The target is a DUF6894 domain-containing protein from Rhizobium. Its binding site combines a helical face, exposed strands and nearby loops, with hydrophobic side chains flanked by charged ones.

Target sequence: MPRFCFNVASGTGTVVDPEGSQLATIEDAGREAVQDERALMSQAVLSGKDTSARKIHIYDEQGTLLLIVPFADTITSAE

The starting design was a 75-residue minibinder: MSAEERFKRIAREVARKERERLGLRSEEEIERKVEEAYRRFRHLPGLISAGIVFLVYYYLFPGKSPEEIERLINQ

A model of the two together, with the target as the first chain:
């Protein structure tokens, strides 16, 4: 089963995924990133913080960047 | 490894790394913080390891900004 690394990038730096996760497909990794980003934003908002400018960069085991999932893309604005 | 075991392992690593800033003077105090953090977040959906690190930092340092948390993680 493939392993994907999920690094959390901001305008000031990157938190590197210390372990990676084994998931069947890149599509599963994308869904995992969406789920995790919403969880992280929800906890930041409870403390009055907006982290929606962050992104997750998903890499394969060879270090190839496969996908970028911006936090902001996982939520929609109410008008 | 179970989701609980993985969360607690990561939380323990963070608590040990930050033990001086947190004033944790024994393994018993560290383990108490690990249990508290797990209890706070156990019902969130499965998380990637970097996400667990952020959640643990949010719990342990609730007054710090996202940028301050990022700096602590990367020390």
């Amino acid at each position: 089963m493939p392993r994907f690394c999920f690094n959390v990038a901001s305008g000031t730096g990157t938190v590197v995924d210390p372990e990676g996760s084994q998931l069947a497909t890149i599509e599963d990794a994308g869904r995992e990133a969406v789920q995790d980003e919403r969880a992280l934003m929800s906890q930041a908002v409870l403390s009055g913080k907006d982290t929606s400018a962050r992104k997750i960069h998903i890499y394969d085991e060879q270090g190839t960047l496969l996908l970028i999932v911006p936090f902001a893309d996982t939520i929609t604005s109410a008008e | 490894m179970s989701a609980e075991e993985r969360f607690k392992r990561i939380a323990r690593e963070v608590a040990r790394k930050e033990r001086e800033r947190l004033g944790l003077r024994s393994e018993e105090e560290i383990e108490r913080k690990v249990e508290e953090a797990y209890r706070r977040f156990r019902h969130l959906p499965g998380l990637i390891s970097a996400g667990i690190v952020f959640l643990v930092y949010y719990y342990l340092f609730p007054g710090k900004s996202p940028e301050e948390i990022e700096r602590l993680i990367n020390q």

Its central loop lay against the target's Gln35 and Asp36, while helices 3 and 4 covered the target's Val8, Val15 and Leu40. All structures and binding effects here were computed, and none were measured.

The first mutant carried A50Q, in helix 3, and predicted binding was greatly diminished. Ala50 had grazed the target's Phe6, Val8, Val15, Asp17 and Pro18, whereas glutamine found no lasting partner. The binder shifted, losing contacts with the target's Pro18, Gln35 and Asp36, which suggests the longer side chain did not fit in this background.

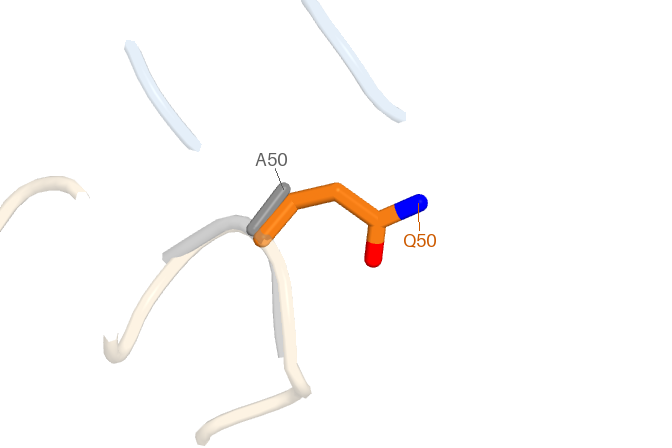
A50Q with the old binder laid onto the new pose, old side chain gray and new orange; target residues, blue in close-ups, are too distant to appear. These views use one predicted model apiece and draw its polar contacts as dashes; some don't hold up in repeat predictions, and the text doesn't count them.

F54W, also in helix 3, seemed to cut modelled affinity sharply. Tryptophan rested on the target's Val8, Val15 and Arg54 just as phenylalanine had, and binder Arg40 gained a hydrogen bond to target Gln43. The contacts did not explain the drop.

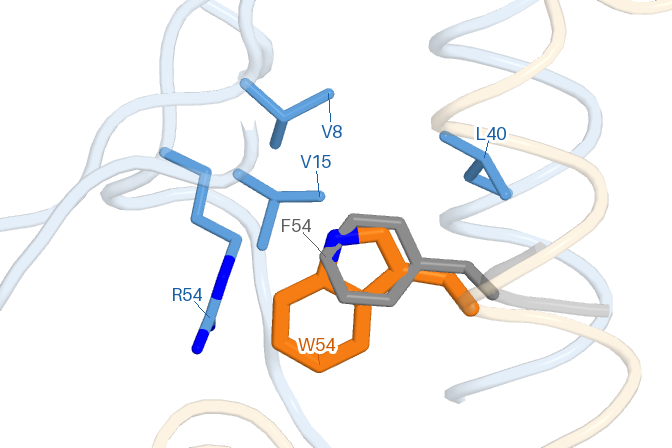
F54W beside the target's Val8, Val15, Leu40 and Arg54.

When L44Y and F54A were applied together, predicted binding fell steeply. Loop residue Leu44 had leaned on the target's Gln43, but the mutant could not be placed reliably. Removing the Phe54 ring may have cost hydrophobic contact, though neither mutation was tested alone.

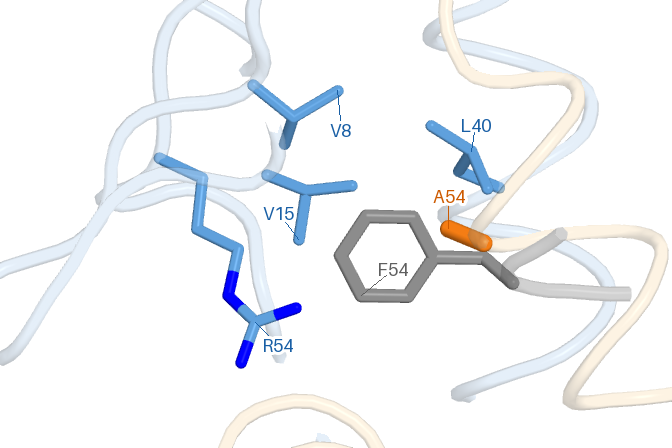
F54A with the target's Val8, Val15, Leu40 and Arg54.

The binder with K64R and E70R was expected to bind far less avidly than the working design, still the starting sequence. Loop residue Lys64 had only brushed the target's Lys49, while Glu70 in helix 4 hydrogen-bonded to the target's Ser10, Thr12 and Gly13 backbone. No dependable pose emerged, possibly because arginine cannot replace glutamate as a hydrogen-bond acceptor.

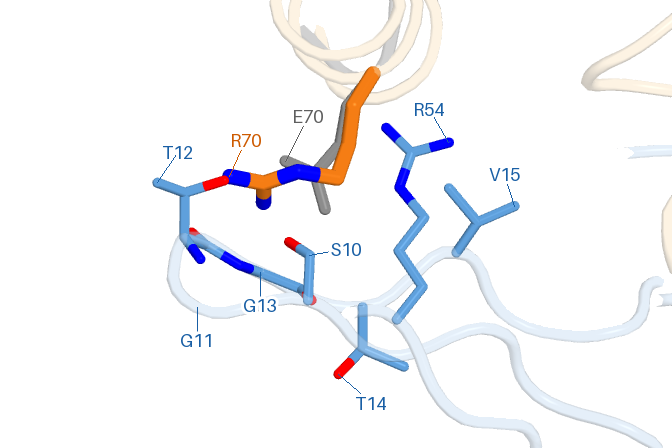
E70R laid onto the earlier pose, near target residues Ser10 through Val15 and Arg54.

Next came V53R in helix 3, which enhanced predicted binding. Valine had made no persistent contact, whereas arginine just reached the target's Pro18 and Glu19, where its positive charge plausibly suited the acidic loop. Binder Ser49 lost its hold on those residues, but binder Tyr58 settled against target Gln43 and Ala44, and binder Glu70 formed a salt bridge with target Arg54. This became the working design.

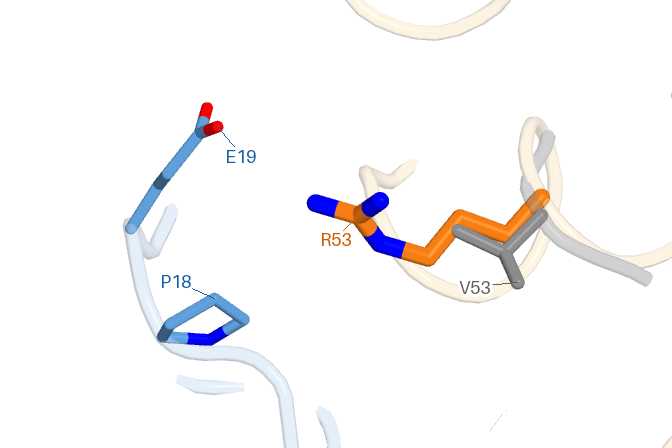
V53R beside the target's Pro18 and Glu19.

S65E, in the loop before helix 4, appeared to weaken computed affinity severely. Serine had skimmed the target's Lys49, and glutamate made a salt bridge to it, but the bridge from binder Glu70 to target Arg54 disappeared. A new ion pair evidently did not guarantee a net gain.

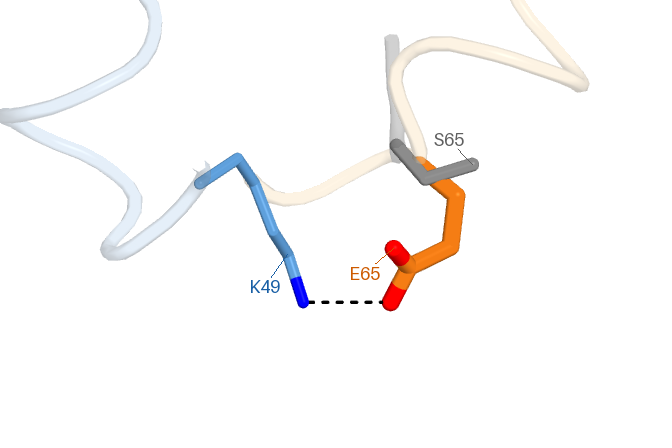
S65E next to the target's Lys49.

With L44Y and F54V applied, predicted binding went far down. Tyrosine sat on the target's Ala39, as Leu44 did in the working design. Valine kept Phe54's contacts with the target's Val15 and Leu40 but missed Val8 and Arg54, and binder Glu70 again lost its salt bridge. Either loss could have contributed.

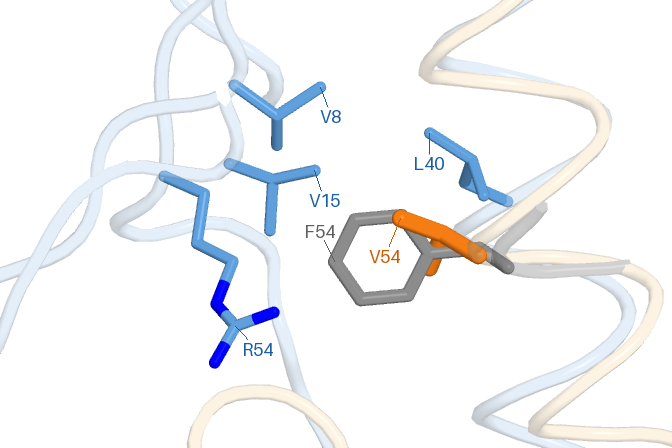
F54V among the target's Val8, Val15, Leu40 and Arg54.

A mutant combining I48Y, S49H and F54G was predicted to bind much less tightly than the working design. Loop residue Ile48 had nestled against the target's Phe6, Glu32 and Asp36, with Ser49 lightly touching the target's Asp17 to Glu19. The pose became uncertain. Added bulk at 48 and 49, or a flexible glycine within helix 3, could have been responsible.

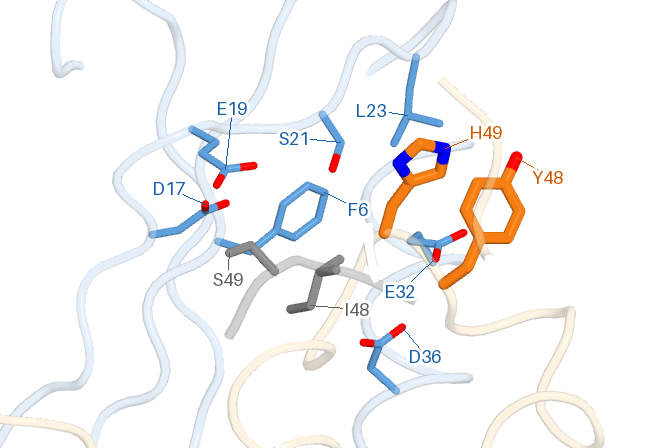
I48Y and S49H laid onto the earlier pose, near target residues including Phe6, Glu19, Glu32 and Asp36.

R40H, F54V and I73W were examined together, and modelled binding was heavily reduced. Arg40 in helix 2 had only grazed the target's Gln43 and Leu46, while Phe54 and helix 4's Ile73 both covered the target's Val15. Reshaping that shared patch may have mattered, but there was no trustworthy pose to show it.

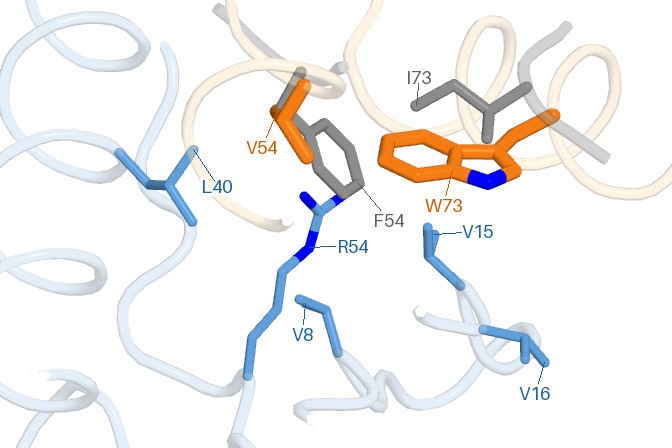
F54V and I73W with the target's Val8, Val15, Val16, Leu40 and Arg54.

F54L with S65E seemed to lower predicted affinity by a wide margin. Leucine retained the target's Val8 and Val15 but gave up Leu40 and Arg54, and Glu65 found no stable partner. Binder Tyr58 also left target Gln43 and Ala44, and binder Pro66 left target Thr51, suggesting a looser fit overall.

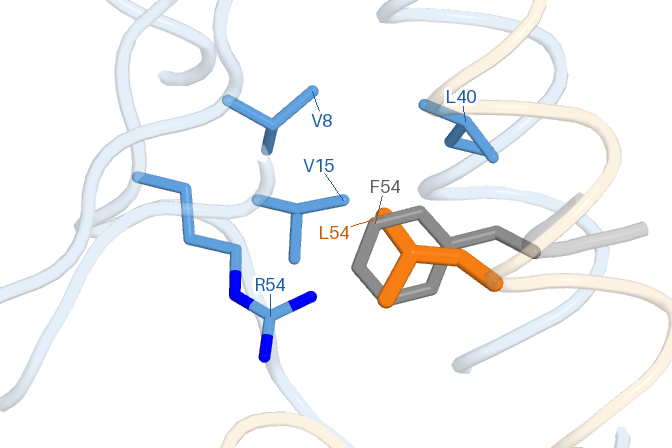
F54L beside the target's Val8, Val15, Leu40 and Arg54.

When I48S, A50Q and S65E were applied together, predicted binding went up. Ser48 kept isoleucine's backbone hydrogen bond to the target's Asp36 and added one through its hydroxyl. Where alanine had made only glancing contact, Gln50 hydrogen-bonded to the target's backbone at Phe6 and Val15 and lay against Phe6 and Asp17. Glu65 paired with the target's Lys49.

Both A50Q and S65E had been very unfavorable alone. Perhaps the smaller residue at 48 let glutamine settle in, although no mutant isolated that effect. All three joined V53R in the working design.

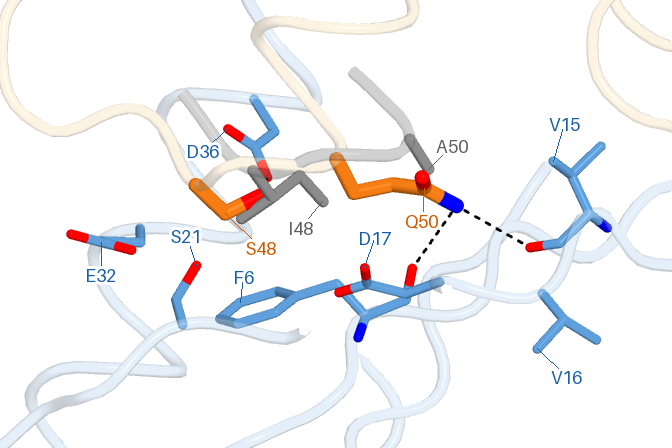
I48S and A50Q with target residues including Phe6, Val15, Asp17 and Asp36.

The binder with Q50E was expected to bind far less avidly than this working design, and it had no reliable pose. Glutamate resembles glutamine in shape but lacks the amide that can donate hydrogen bonds to the target's backbone. It would also bring negative charge beside the target's Asp17, a likely further penalty.

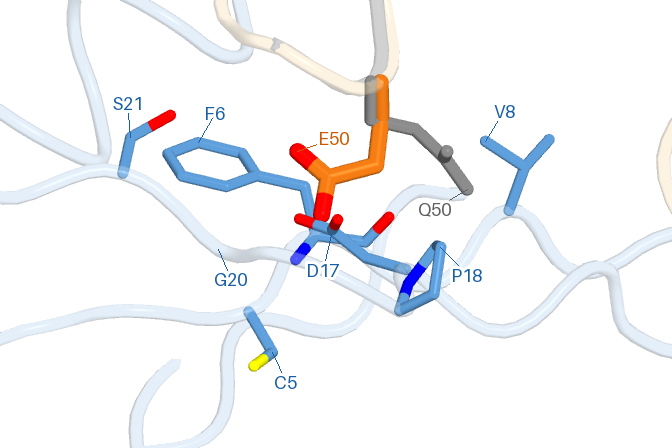
Q50E laid onto the earlier pose, near target residues including Phe6, Val8 and Asp17.

The next mutant paired A37L with G63D, and computed binding was enhanced. Position 37 in helix 2 made no lasting target contact before or after. Asp63, replacing a loop glycine that had no partner, just reached the target's Lys49. The binder's central loop gained contacts with the target's Gln35 and Ala39, while binder Glu65 lost its salt bridge. The benefit may have been indirect, and both mutations were carried forward.

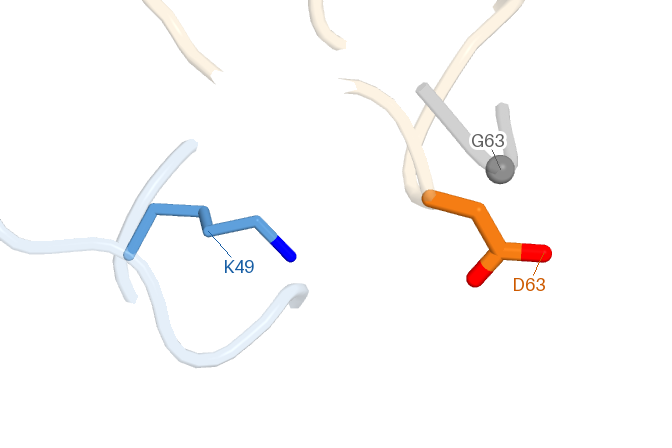
G63D near the target's Lys49.

E67K, in helix 4, seemed to leave predicted affinity about intact. Glu67 had formed a salt bridge with the target's Arg54, whereas lysine merely brushed that residue and Thr12. The bridge was apparently dispensable, but the working design kept glutamate.

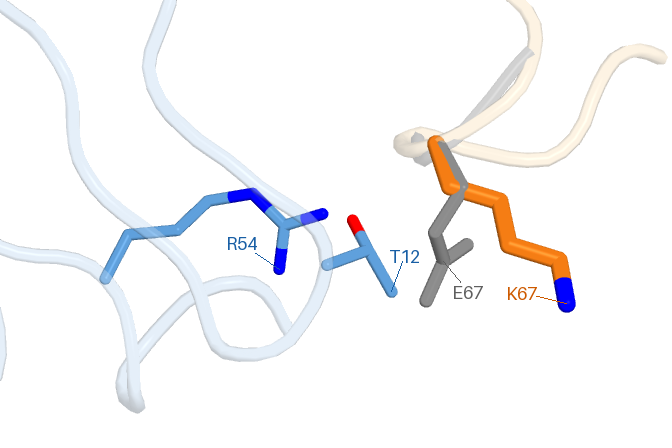
E67K with the target's Thr12 and Arg54.

With G46Q, F54S and L55V applied, predicted binding stayed roughly flat. Loop residue Gln46 kept glycine's backbone bond to the target's Gln35 and added a hydrogen bond to Glu32. In helix 3, Ser54 retained the target's Leu40 but lost Val8 and Val15, while Val55 traded the target's Gln43 for Ala39. New bonds from binder Asn74 to the target's Thr14 and Val16 backbone may have helped offset the missing ring. These mutations were not kept.

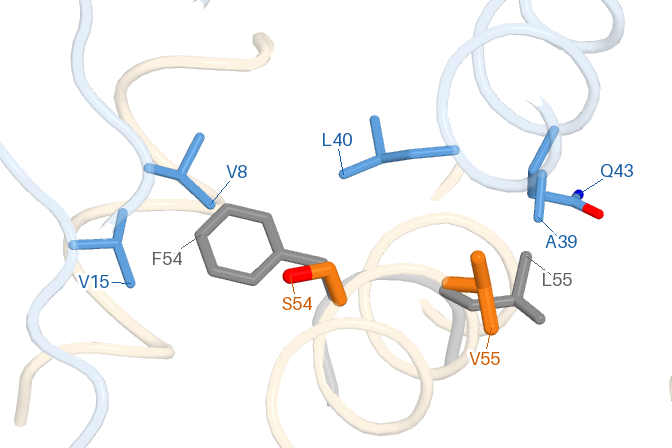
L55V and F54S among the target's Val8, Val15, Ala39, Leu40 and Gln43.

The binder with R6E and I10S, both in helix 1, was predicted to bind far more weakly than the working design. Arg6 and Ile10 had only skimmed the target's Glu32 and Glu19, respectively, yet the mutant could not be placed with confidence. Repulsion from the acidic surface or a destabilized helix could explain this.

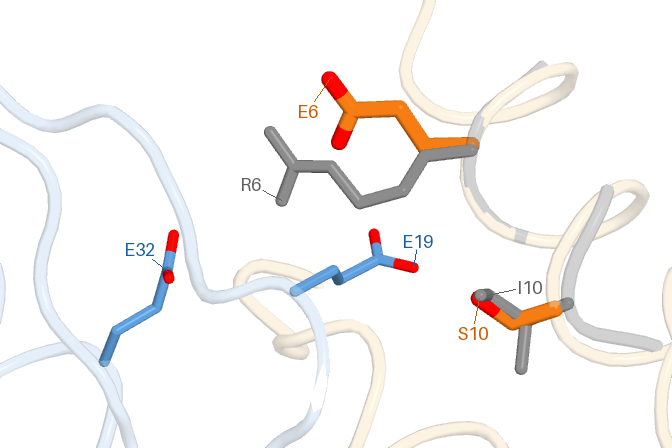
R6E and I10S laid onto the earlier pose, near the target's Glu19 and Glu32.

The best design overall carried A37L, I48S, A50Q, V53R, G63D and S65E. It had a confidently modelled interface and far better predicted binding than the start.

Final sequence: MSAEERFKRIAREVARKERERLGLRSEEEIERKVEELYRRFRHLPGLSSQGIRFLVYYYLFPDKEPEEIERLINQ

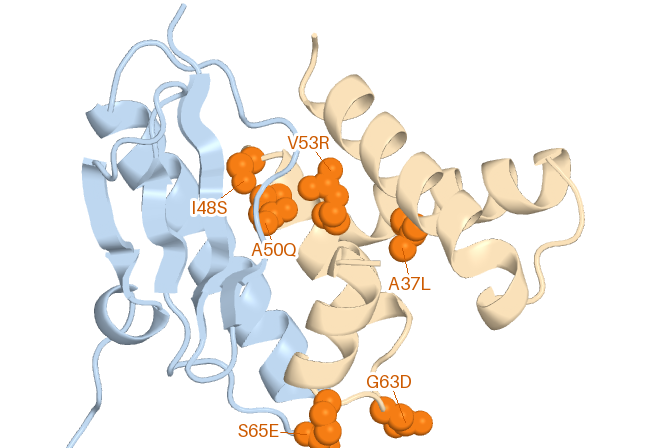
The final complex, with the target pale blue, the binder pale orange and side chains that differ from the start as orange spheres.

For this target, the predictions favored a polar anchor beside a hydrophobic patch. The anchor paired a small hydroxyl at binder position 48, bonded to target Asp36, with a neutral amide at 50, bonded to the target's backbone. Binder Phe54, Leu55, Tyr58 and Ile73 covered the target's Val8, Val15 and Leu40. Phenylalanine was the safest choice at 54, where only serine, with accompanying mutations, broke even. Around the edges, binder Arg9 and Arg53 complemented target Glu19, and acidic binder residues faced target Lys49 and Arg54.

The predictions argued against glutamate at 50, tryptophan at 54, and A50Q or S65E on their own. Charge reversal was tolerated at 67 but looked risky at 6 and 70, where it was only tested alongside another mutation.